The target is a cyclase from actinomycetes. The site on it spans a helix, the loop that follows, and a few neighbouring strand residues.

Target sequence: MRRTLIVARMNAEDSADVARIFADSDATELPRMIGVDRRTLFRFHGLYFHLVEADADITGDLYKARSHPLYQDINERLAEFISPFDPGWREPKDAMAETFYSWSAT

Starting nanobody sequence: EVQLVESGGGVVQPGGSLRLSCAASGFTFSKKTMEWVRQAPGKGPEWVSSITAKGRKILYADSVKGRFTISRDNSKNTLYLQMNSLRPEDTALYYCARGNGLLGFRRRGLLDYSSQGTLVTVSS

In silico complex, binder last:
């Protein structure tokens, strides 16, 4: 199992709108195209955390999906509510947290 | 084919104002984040401002915040930049560009359009 954690800014009162946007998108073929098995969204004050769980690293398929209409649609819809943590970010991997420790009981 | 046509540039004195326009065609303007980018002589492109498709989020570079106002009219497929309190360092060729939305907010140093831009010169 591979985890990808995306971090960004979001006003706490917008979490319902963001959840609805993802629910609409998750009903399409887009999650399968990228290889997403599980999506969990967290908020903490002005921060947004997006955990994706998959069998493999999703980065390659995510970058291929960027030209697809379904990706472009959710990407533009989310832009109304979510903004880069750092305004200098240019591409999806700039928002991905770096793993620096992992441990498993099994 | 995507077309972006900038206008409204000119020569103004420091402290002056200009309003730039960008007429867009060849894509669904109302569904795209739009941006202004400028390039001063001898320098690389500098992002100036972005506005989301519905205008709910607006961002400015620190160098222009408080002086420039980005706006859009989706019924006219037009992007605007109101520039007030202009300074000599604002002298540049100004381009509009399509943004990449949330997860590819904009391309670093890469122009995503075929256009001439509109020249703004701030000089006494």
């Amino acid at each position: 199992m591979r985890r990808t954690l995306i971090v960004a800014r979001m006003n706490a009162e917008d979490s319902a709108d963001v959840a609805r946007i993802f629910a609409d998108s998750d009903a399409t073929e887009l999650p399968r195209m990228i290889g997403v098995d599980r999506r969990t969204l967290f908020r903490f004050h002005g921060l947004y955390f997006h955990l994706v769980e998959a069998d493999a690293d999703i980065t390659g398929d995510l970058y291929k999906a960027r030209s697809h209409p379904l990706y472009q649609d959710i990407n533009e819809r989310l832009a109304e509510f979510i903004s880069p943590f750092d305004p200098g970010w240019r591409e999806p991997k700039d928002a991905m947290a770096e793993t620096f420790y992992s441990w498993s009981a099994t | 084919e995507v077309q972006l046509v900038e206008s409204g540039g000119g020569v103004v004195q420091p402290g002056g104002s200009l309003r730039l326009s960008c007429a867009a065609s060849g894509f669904t303007f109302s569904k795209k984040t739009m941006e202004w980018v400028r390039q001063a002589p001898g320098k690389g492109p500098e992002w100036v401002s972005s506005i989301t498709a519905k205008g709910r989020k607006i961002l400015y570079a620190d160098s222009v915040k408080g002086r420039f106002t980005i706006s859009r009219d989706n019924s006219k497929n037009t992007l605007y930049l109101q520039m007030n309190s202009l300074r000599p360092e604002d002298t540049a060729l100004y381009y509009c560009a399509r943004g990449n939305g949330l997860l590819g907010f904009r391309r670093r140093g890469l122009l995503d359009y075929s256009s001439q831009g509109t020249l703004v010169t701030v000089s006494s």

All structures and binding effects described here are computed, and none were measured. Residues are numbered sequentially along each chain, without an antibody numbering scheme.

In the starting model, the binder's K32 and T33 in CDR1 meet target E76, while CDR2 gathers around target E80 and F81. The binder's long loop, which includes N100 to R108, reaches from target N75 on the helix to P87, R90 and P92 beyond it. This design is the first running best.

## Trial 1: K57M

Mutating K to M at position 57, in CDR2, leaves predicted affinity about the same. Lysine lies against target E80 and F81, whereas methionine meets M10 and S83 in a shifted pose. Binder W47 gains contact with target P87, but binder T33 loses its hydrogen bonds to E76. Gains and losses may cancel, and the mutation is not kept.

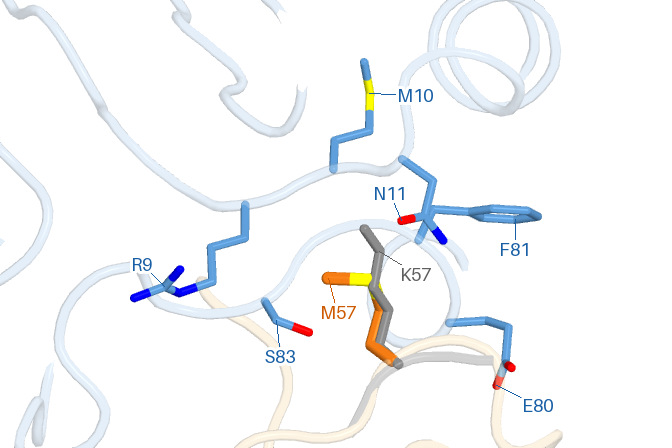
K to M at position 57 near target M10, E80, F81 and S83, with the old binder laid onto the new pose (old side chain gray, new orange, target blue). Throughout, dashed lines are the polar contacts of just the one model drawn; the text follows the consensus of the predictions, so the two can differ.

## Trial 2: K57I

With K to I at position 57, the predicted effect is negative. Isoleucine retains the packing on target E80 and F81 and adds S83, so the cost may lie elsewhere: binder T33 loses its bonds to target E76, and binder F105 leaves target P84. Lysine stays.

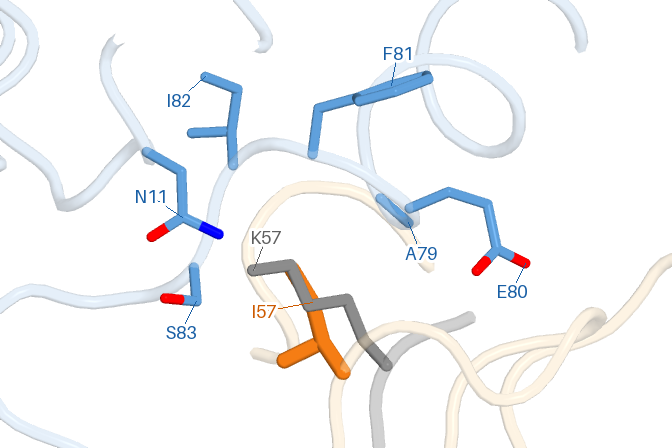
K to I at position 57, beside target E80, F81 and S83.

## Trial 3: K57H

Changing K to H at position 57 decreases predicted affinity sharply. The binder can no longer be placed reliably, so there are no new contacts to read. A rigid ring may fit against target E80 and F81 less easily than a flexible lysine.

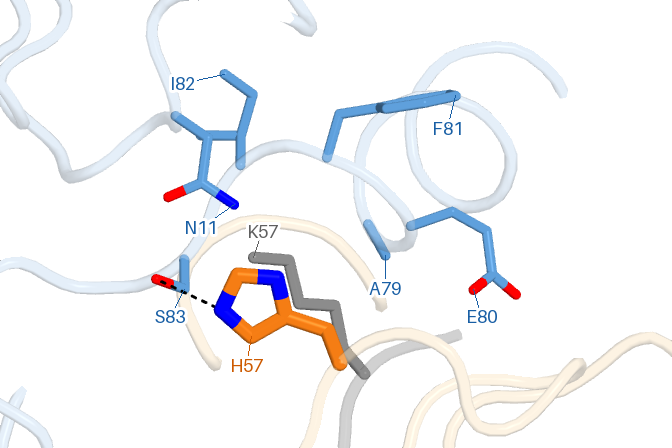
K to H at position 57, with target N11, E80 and F81.

## Trial 4: G101S

G to S at position 101, in the long loop, has a negative predicted effect. Glycine only grazes target N75, E76 and A79, and the serine variant's pose is uncertain. The loop may need glycine's small size or backbone freedom to approach the helix.

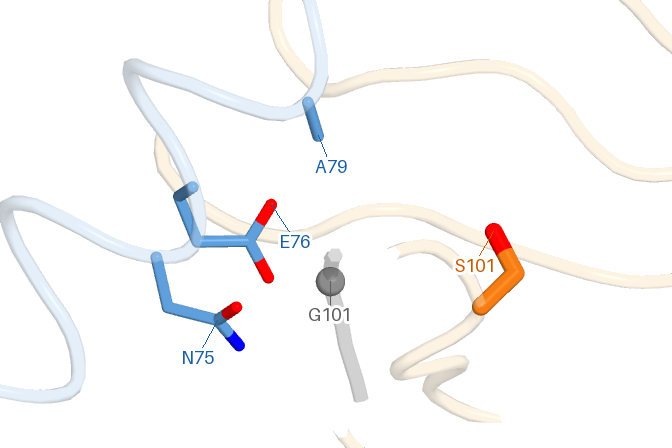
G to S at position 101, laid onto the earlier pose beside target N75, E76 and A79.

## Trial 5: A53L

After A to L at position 53, in CDR2, predicted affinity decreases. Alanine hydrogen-bonds to target E80 through its backbone, an interaction that needs no larger side chain. Leucine may crowd it, although the model offers no dependable pose to confirm this.

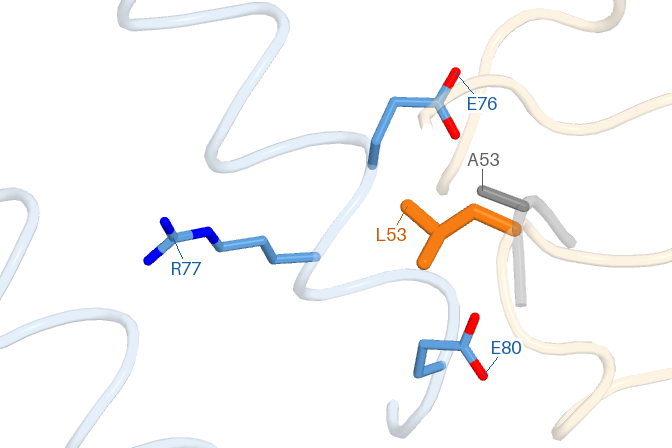
A to L at position 53, near target E76, R77 and E80.

## Trial 6: K57Y and G101H

This trial pairs K to Y at position 57 with G to H at position 101, and the predicted effect is strongly negative. Rings replace both the lysine on target E80 and F81 and the glycine beside the helix, and no trustworthy pose emerges. Earlier losses at both positions suggest either mutation could contribute.

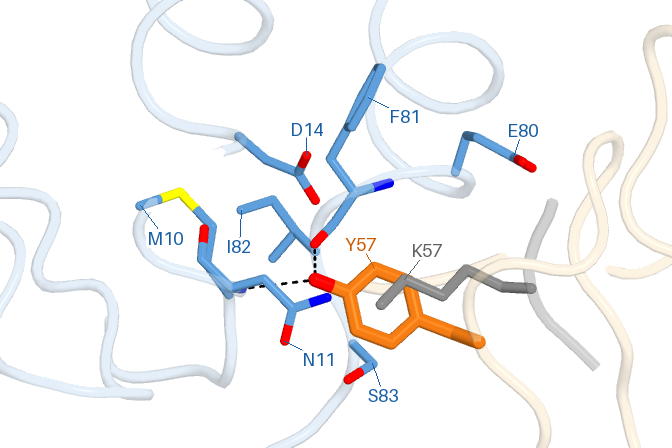
K to Y at position 57, with target D14, E80 and F81.

## Trial 7: G101K

For G to K at position 101, predicted affinity decreases steeply. Glycine's light touch on target N75, E76 and A79 gives way to an unresolved binding mode. Lysine fares worse than serine despite the nearby acidic E76, which suggests that space matters more than charge here.

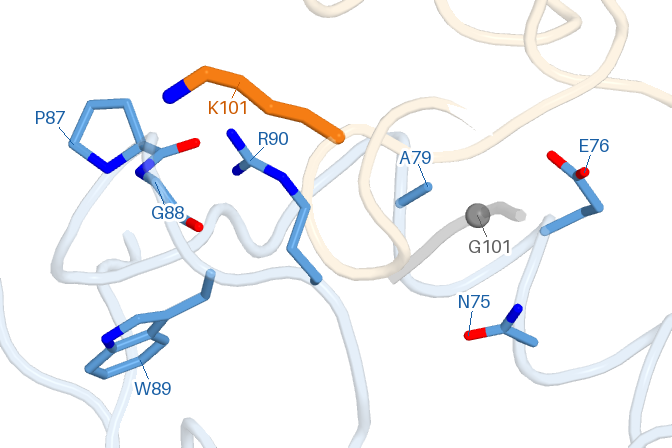
G to K at position 101, laid onto the earlier pose near target N75, E76, A79 and W89.

## Trial 8: N100S

The predicted effect of N to S at position 100, in the long loop, is neutral. Both residues bond to target N75 through the backbone, which probably explains why the side chain matters little. The starting design remains the running best.

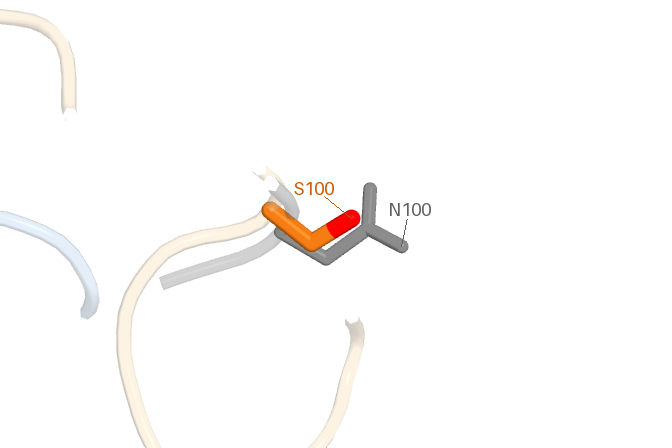
N to S at position 100, with no target residue close enough to draw.

## Trial 9: K54G and R56S

Combining K to G at position 54 with R to S at position 56 decreases predicted affinity. Both original CDR2 residues pack against and hydrogen-bond to target E80, and binder R56 also contacts F81 and forms a salt bridge with D14. The variant lacks a reliable pose. Losing those side-chain contacts is a plausible cause, but the two mutations cannot be separated.

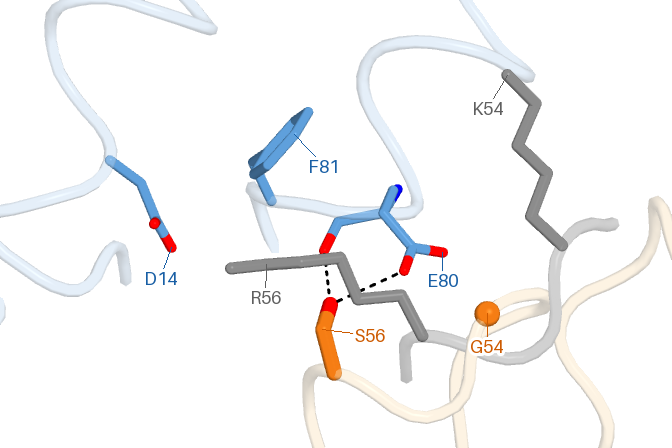
K to G at position 54 and R to S at position 56, with target D14, E80 and F81.

## Trial 10: T33S

With T to S at position 33, in CDR1, predicted affinity increases. Serine makes the same backbone and side-chain hydrogen bonds to target E76 as threonine. It keeps the hydroxyl and drops a methyl group, but the contacts do not explain the gain. This variant becomes the running best.

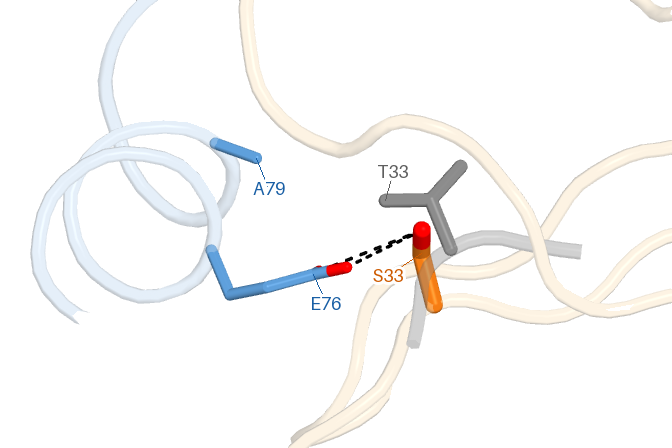
T to S at position 33, beside target E76 and A79.

## Trial 11: T52S

T to S at position 52, in CDR2, leaves predicted affinity essentially unchanged. Serine preserves the contact with target A79 and the hydrogen bond to E80, and adds packing on E80. Binder W47, L59 and L102 also gain contacts along the target loop, without evident benefit. The mutation is not carried forward.

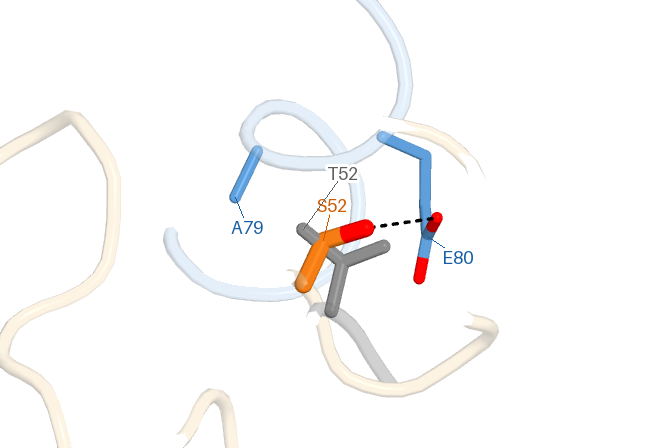
T to S at position 52, beside target A79 and E80.

## Trial 12: K32Y and G101Y

Together, K to Y at position 32 and G to Y at position 101 have a large negative predicted effect. In the running best's model, binder K32 only brushes target E76, and G101 sits lightly against the same helix. The variant cannot be placed with confidence. Bulk at position 101 is a likely culprit, though position 32 may contribute.

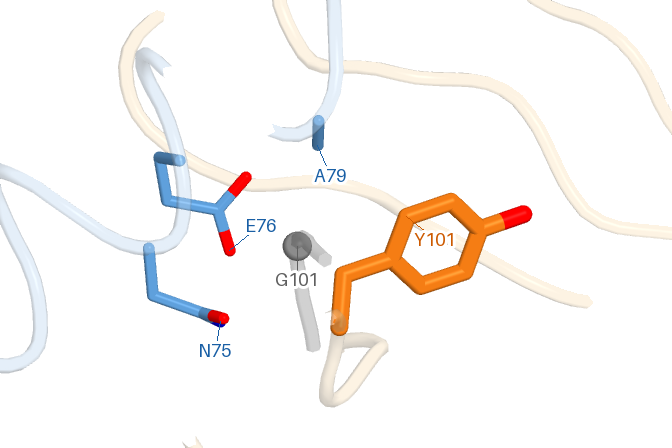
G to Y at position 101, with target N75, E76 and A79.

## Trial 13: G55A

Mutating G to A at position 55, in CDR2, makes no clear difference to predicted affinity. Either residue has only marginal contact with target E80, so a methyl group seems tolerated. Binder R106 loses its bond to the backbone of target P87 at no apparent cost. Glycine stays.

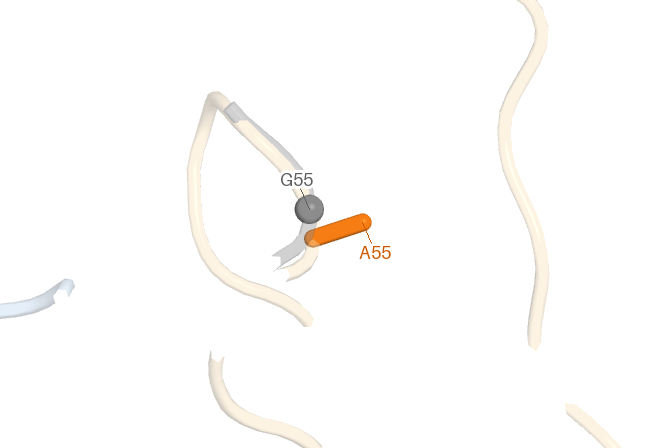
G to A at position 55, with no target residue within drawing distance.

## Trial 14: N100S and L102Y

When N to S at position 100 accompanies L to Y at position 102, the predicted effect is positive. Tyrosine keeps leucine's packing on target L78, A79 and I82 and reaches strand residue Y48, which it both packs against and hydrogen-bonds. Its backbone pairs with that of target N75. Binder S100 retains its bond to N75 and adds contact with target W89, while binder L103 gains packing on target I6 and a backbone bond to Y71.

A ring tipped with a hydroxyl seems well suited to a hydrophobic patch with a polar partner beyond it. The serine alone was neutral in trial 8, which points toward tyrosine, but the two may cooperate. Both enter the running best.

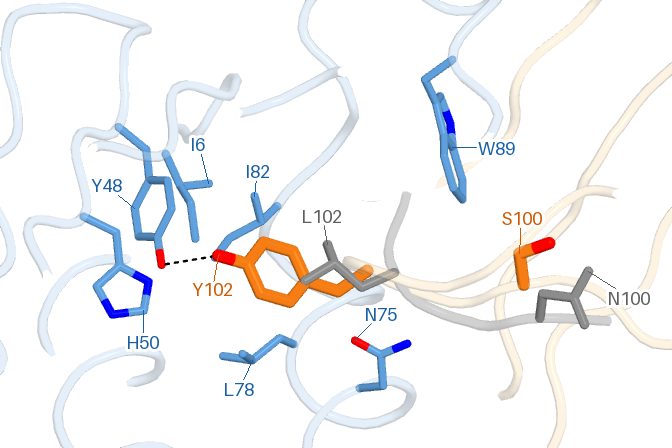
N to S at position 100 and L to Y at position 102, with target Y48, H50, N75, L78 and W89.

## Trial 15: K32I and F105L

K to I at position 32 and F to L at position 105 jointly decrease predicted affinity. In the running best, binder K32 forms a salt bridge with target E76, which isoleucine hardly reaches. Binder F105 now rests against target Y63, R66, E91 and P92, whereas leucine meets R66 and Y71. Lost charge pairing, lost aromatic packing or both could be responsible, and neither mutation is kept.

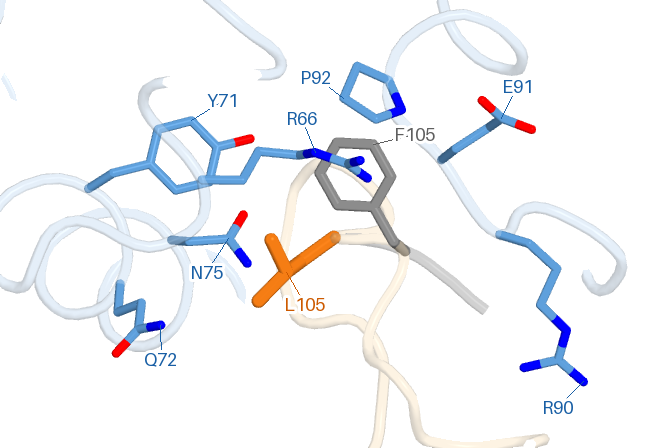
F to L at position 105, near target R66, Y71, E91 and P92.

## Trial 16: K32Y and Y102F

The predicted effect of K to Y at position 32 with Y to F at position 102 is negative. Binder Y32 trades the salt bridge to target E76 for simple packing. F102 still lies against target L78 and I82 but, lacking a hydroxyl, cannot hydrogen-bond to Y48. Binder S100 also loses target N75 and W89. Each mutation removes a polar interaction, so the blame cannot be assigned to one, and the running best stands.

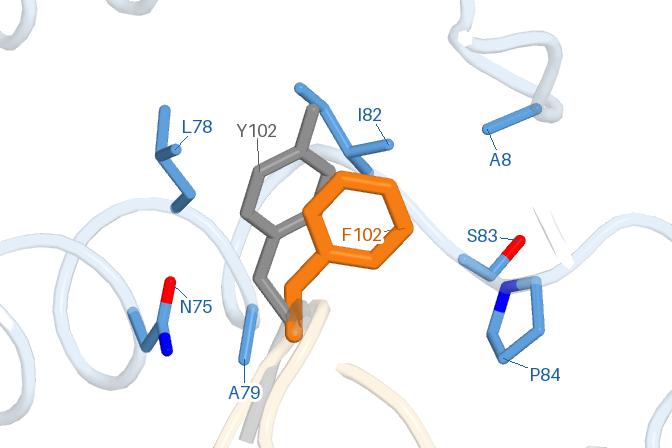
Y to F at position 102, among target A8, N75, L78, A79 and I82.

## Trial 17: T52R and L103Y

With T to R at position 52 and L to Y at position 103, predicted affinity decreases greatly. Binder T52 fits against target A79 and bonds to E80, while L103 packs against target I6 and P92 and makes backbone bonds to Y71 and N75. Either larger side chain might overfill its space, but no credible pose is available to show which.

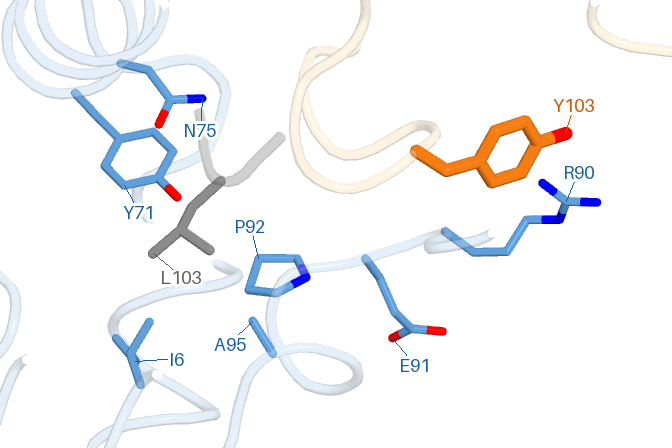
L to Y at position 103, laid onto the earlier pose near target I6, Y71, N75 and P92.

## Trial 18: T52S and R108I

Pairing T to S at position 52 with R to I at position 108 increases predicted affinity. Serine keeps its hydrogen bond to target E80 and adds packing there. In the long loop, arginine scarcely touches target R90, whereas isoleucine packs against it and makes a backbone hydrogen bond.

Removing a positive charge beside another may let the loops approach. The serine alone was neutral in trial 11, which favors this reading, although that was on an earlier design. Both mutations join the running best.

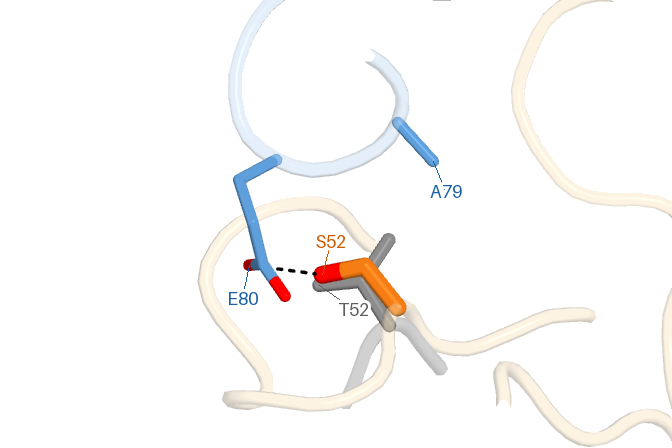
T to S at position 52, with target A79 and E80.

## Trial 19: S100N and Y102L

Reverting S to N at position 100 and Y to L at position 102 has a strongly negative predicted effect. Leucine still covers target L78 and I82 but loses tyrosine's hydrogen bonds, here to Y48 and H50, along with the backbone pairing to N75. Asparagine keeps its own bond to target N75 but loses W89, and binder L103 gives up target I6 and Y71. This supports the value of the pair without separating its members, and the reversion is discarded.

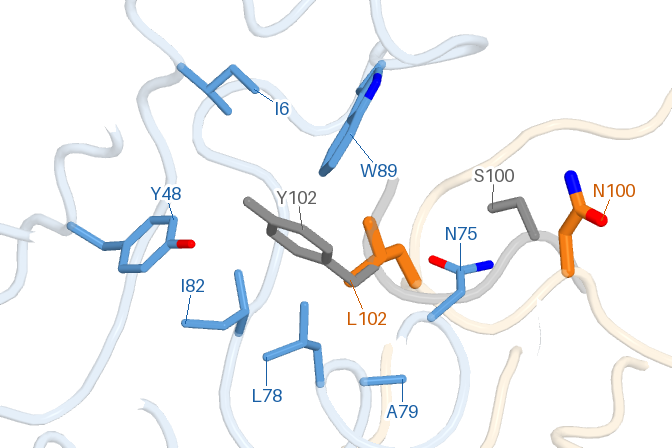
S to N at position 100 and Y to L at position 102, with target Y48, N75, L78 and W89.

## The resulting design

The overall best is the design from trial 18. It carries T to S at positions 33 and 52, N to S at position 100, L to Y at position 102 and R to I at position 108. Its predicted affinity is far higher than the start's, and its interface is modelled with confidence.

Final sequence: EVQLVESGGGVVQPGGSLRLSCAASGFTFSKKSMEWVRQAPGKGPEWVSSISAKGRKILYADSVKGRFTISRDNSKNTLYLQMNSLRPEDTALYYCARGSGYLGFRRIGLLDYSSQGTLVTVSS

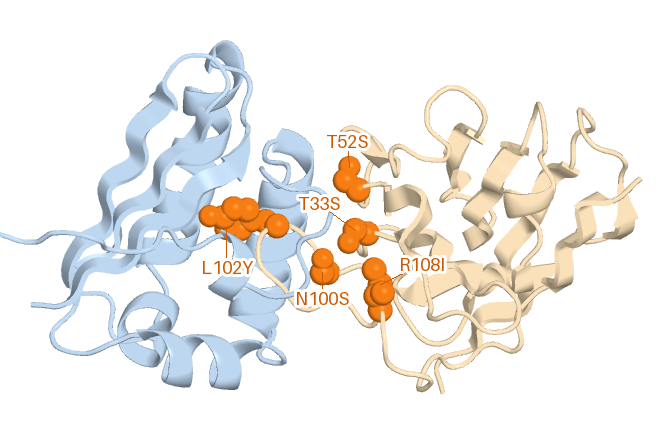
The final complex, with the target pale blue, the binder pale orange and side chains that differ from the start as orange spheres.

## What the predictions favor

Along the acidic face of the target helix, the predictions favor small hydroxyl side chains flanked by basic ones. Binder S33 and K32 engage target E76. S52 and the CDR2 backbone hold target E80, with binder R56 reaching D14 and K57 lying against E80 and F81. Methionine is tolerated at position 57, but isoleucine and histidine are disfavored.

In the long loop, the favored combination is serine at 100, glycine at 101 and tyrosine at 102, whose ring covers target L78 and I82 while its hydroxyl reaches Y48 and H50. Binder L103 and F105 supply hydrophobic packing around target P92, and an uncharged isoleucine at 108 appears to suit target R90.

The predictions argue against replacing binder G101, since every variant that does so fares worse, and against leucine at position 53. Evidence from paired mutations, which is less specific, also discourages removing K32, trimming K54 and R56, enlarging positions 52 and 103, dropping the hydroxyl at 102 or the ring at 105, and keeping a positive charge at 108.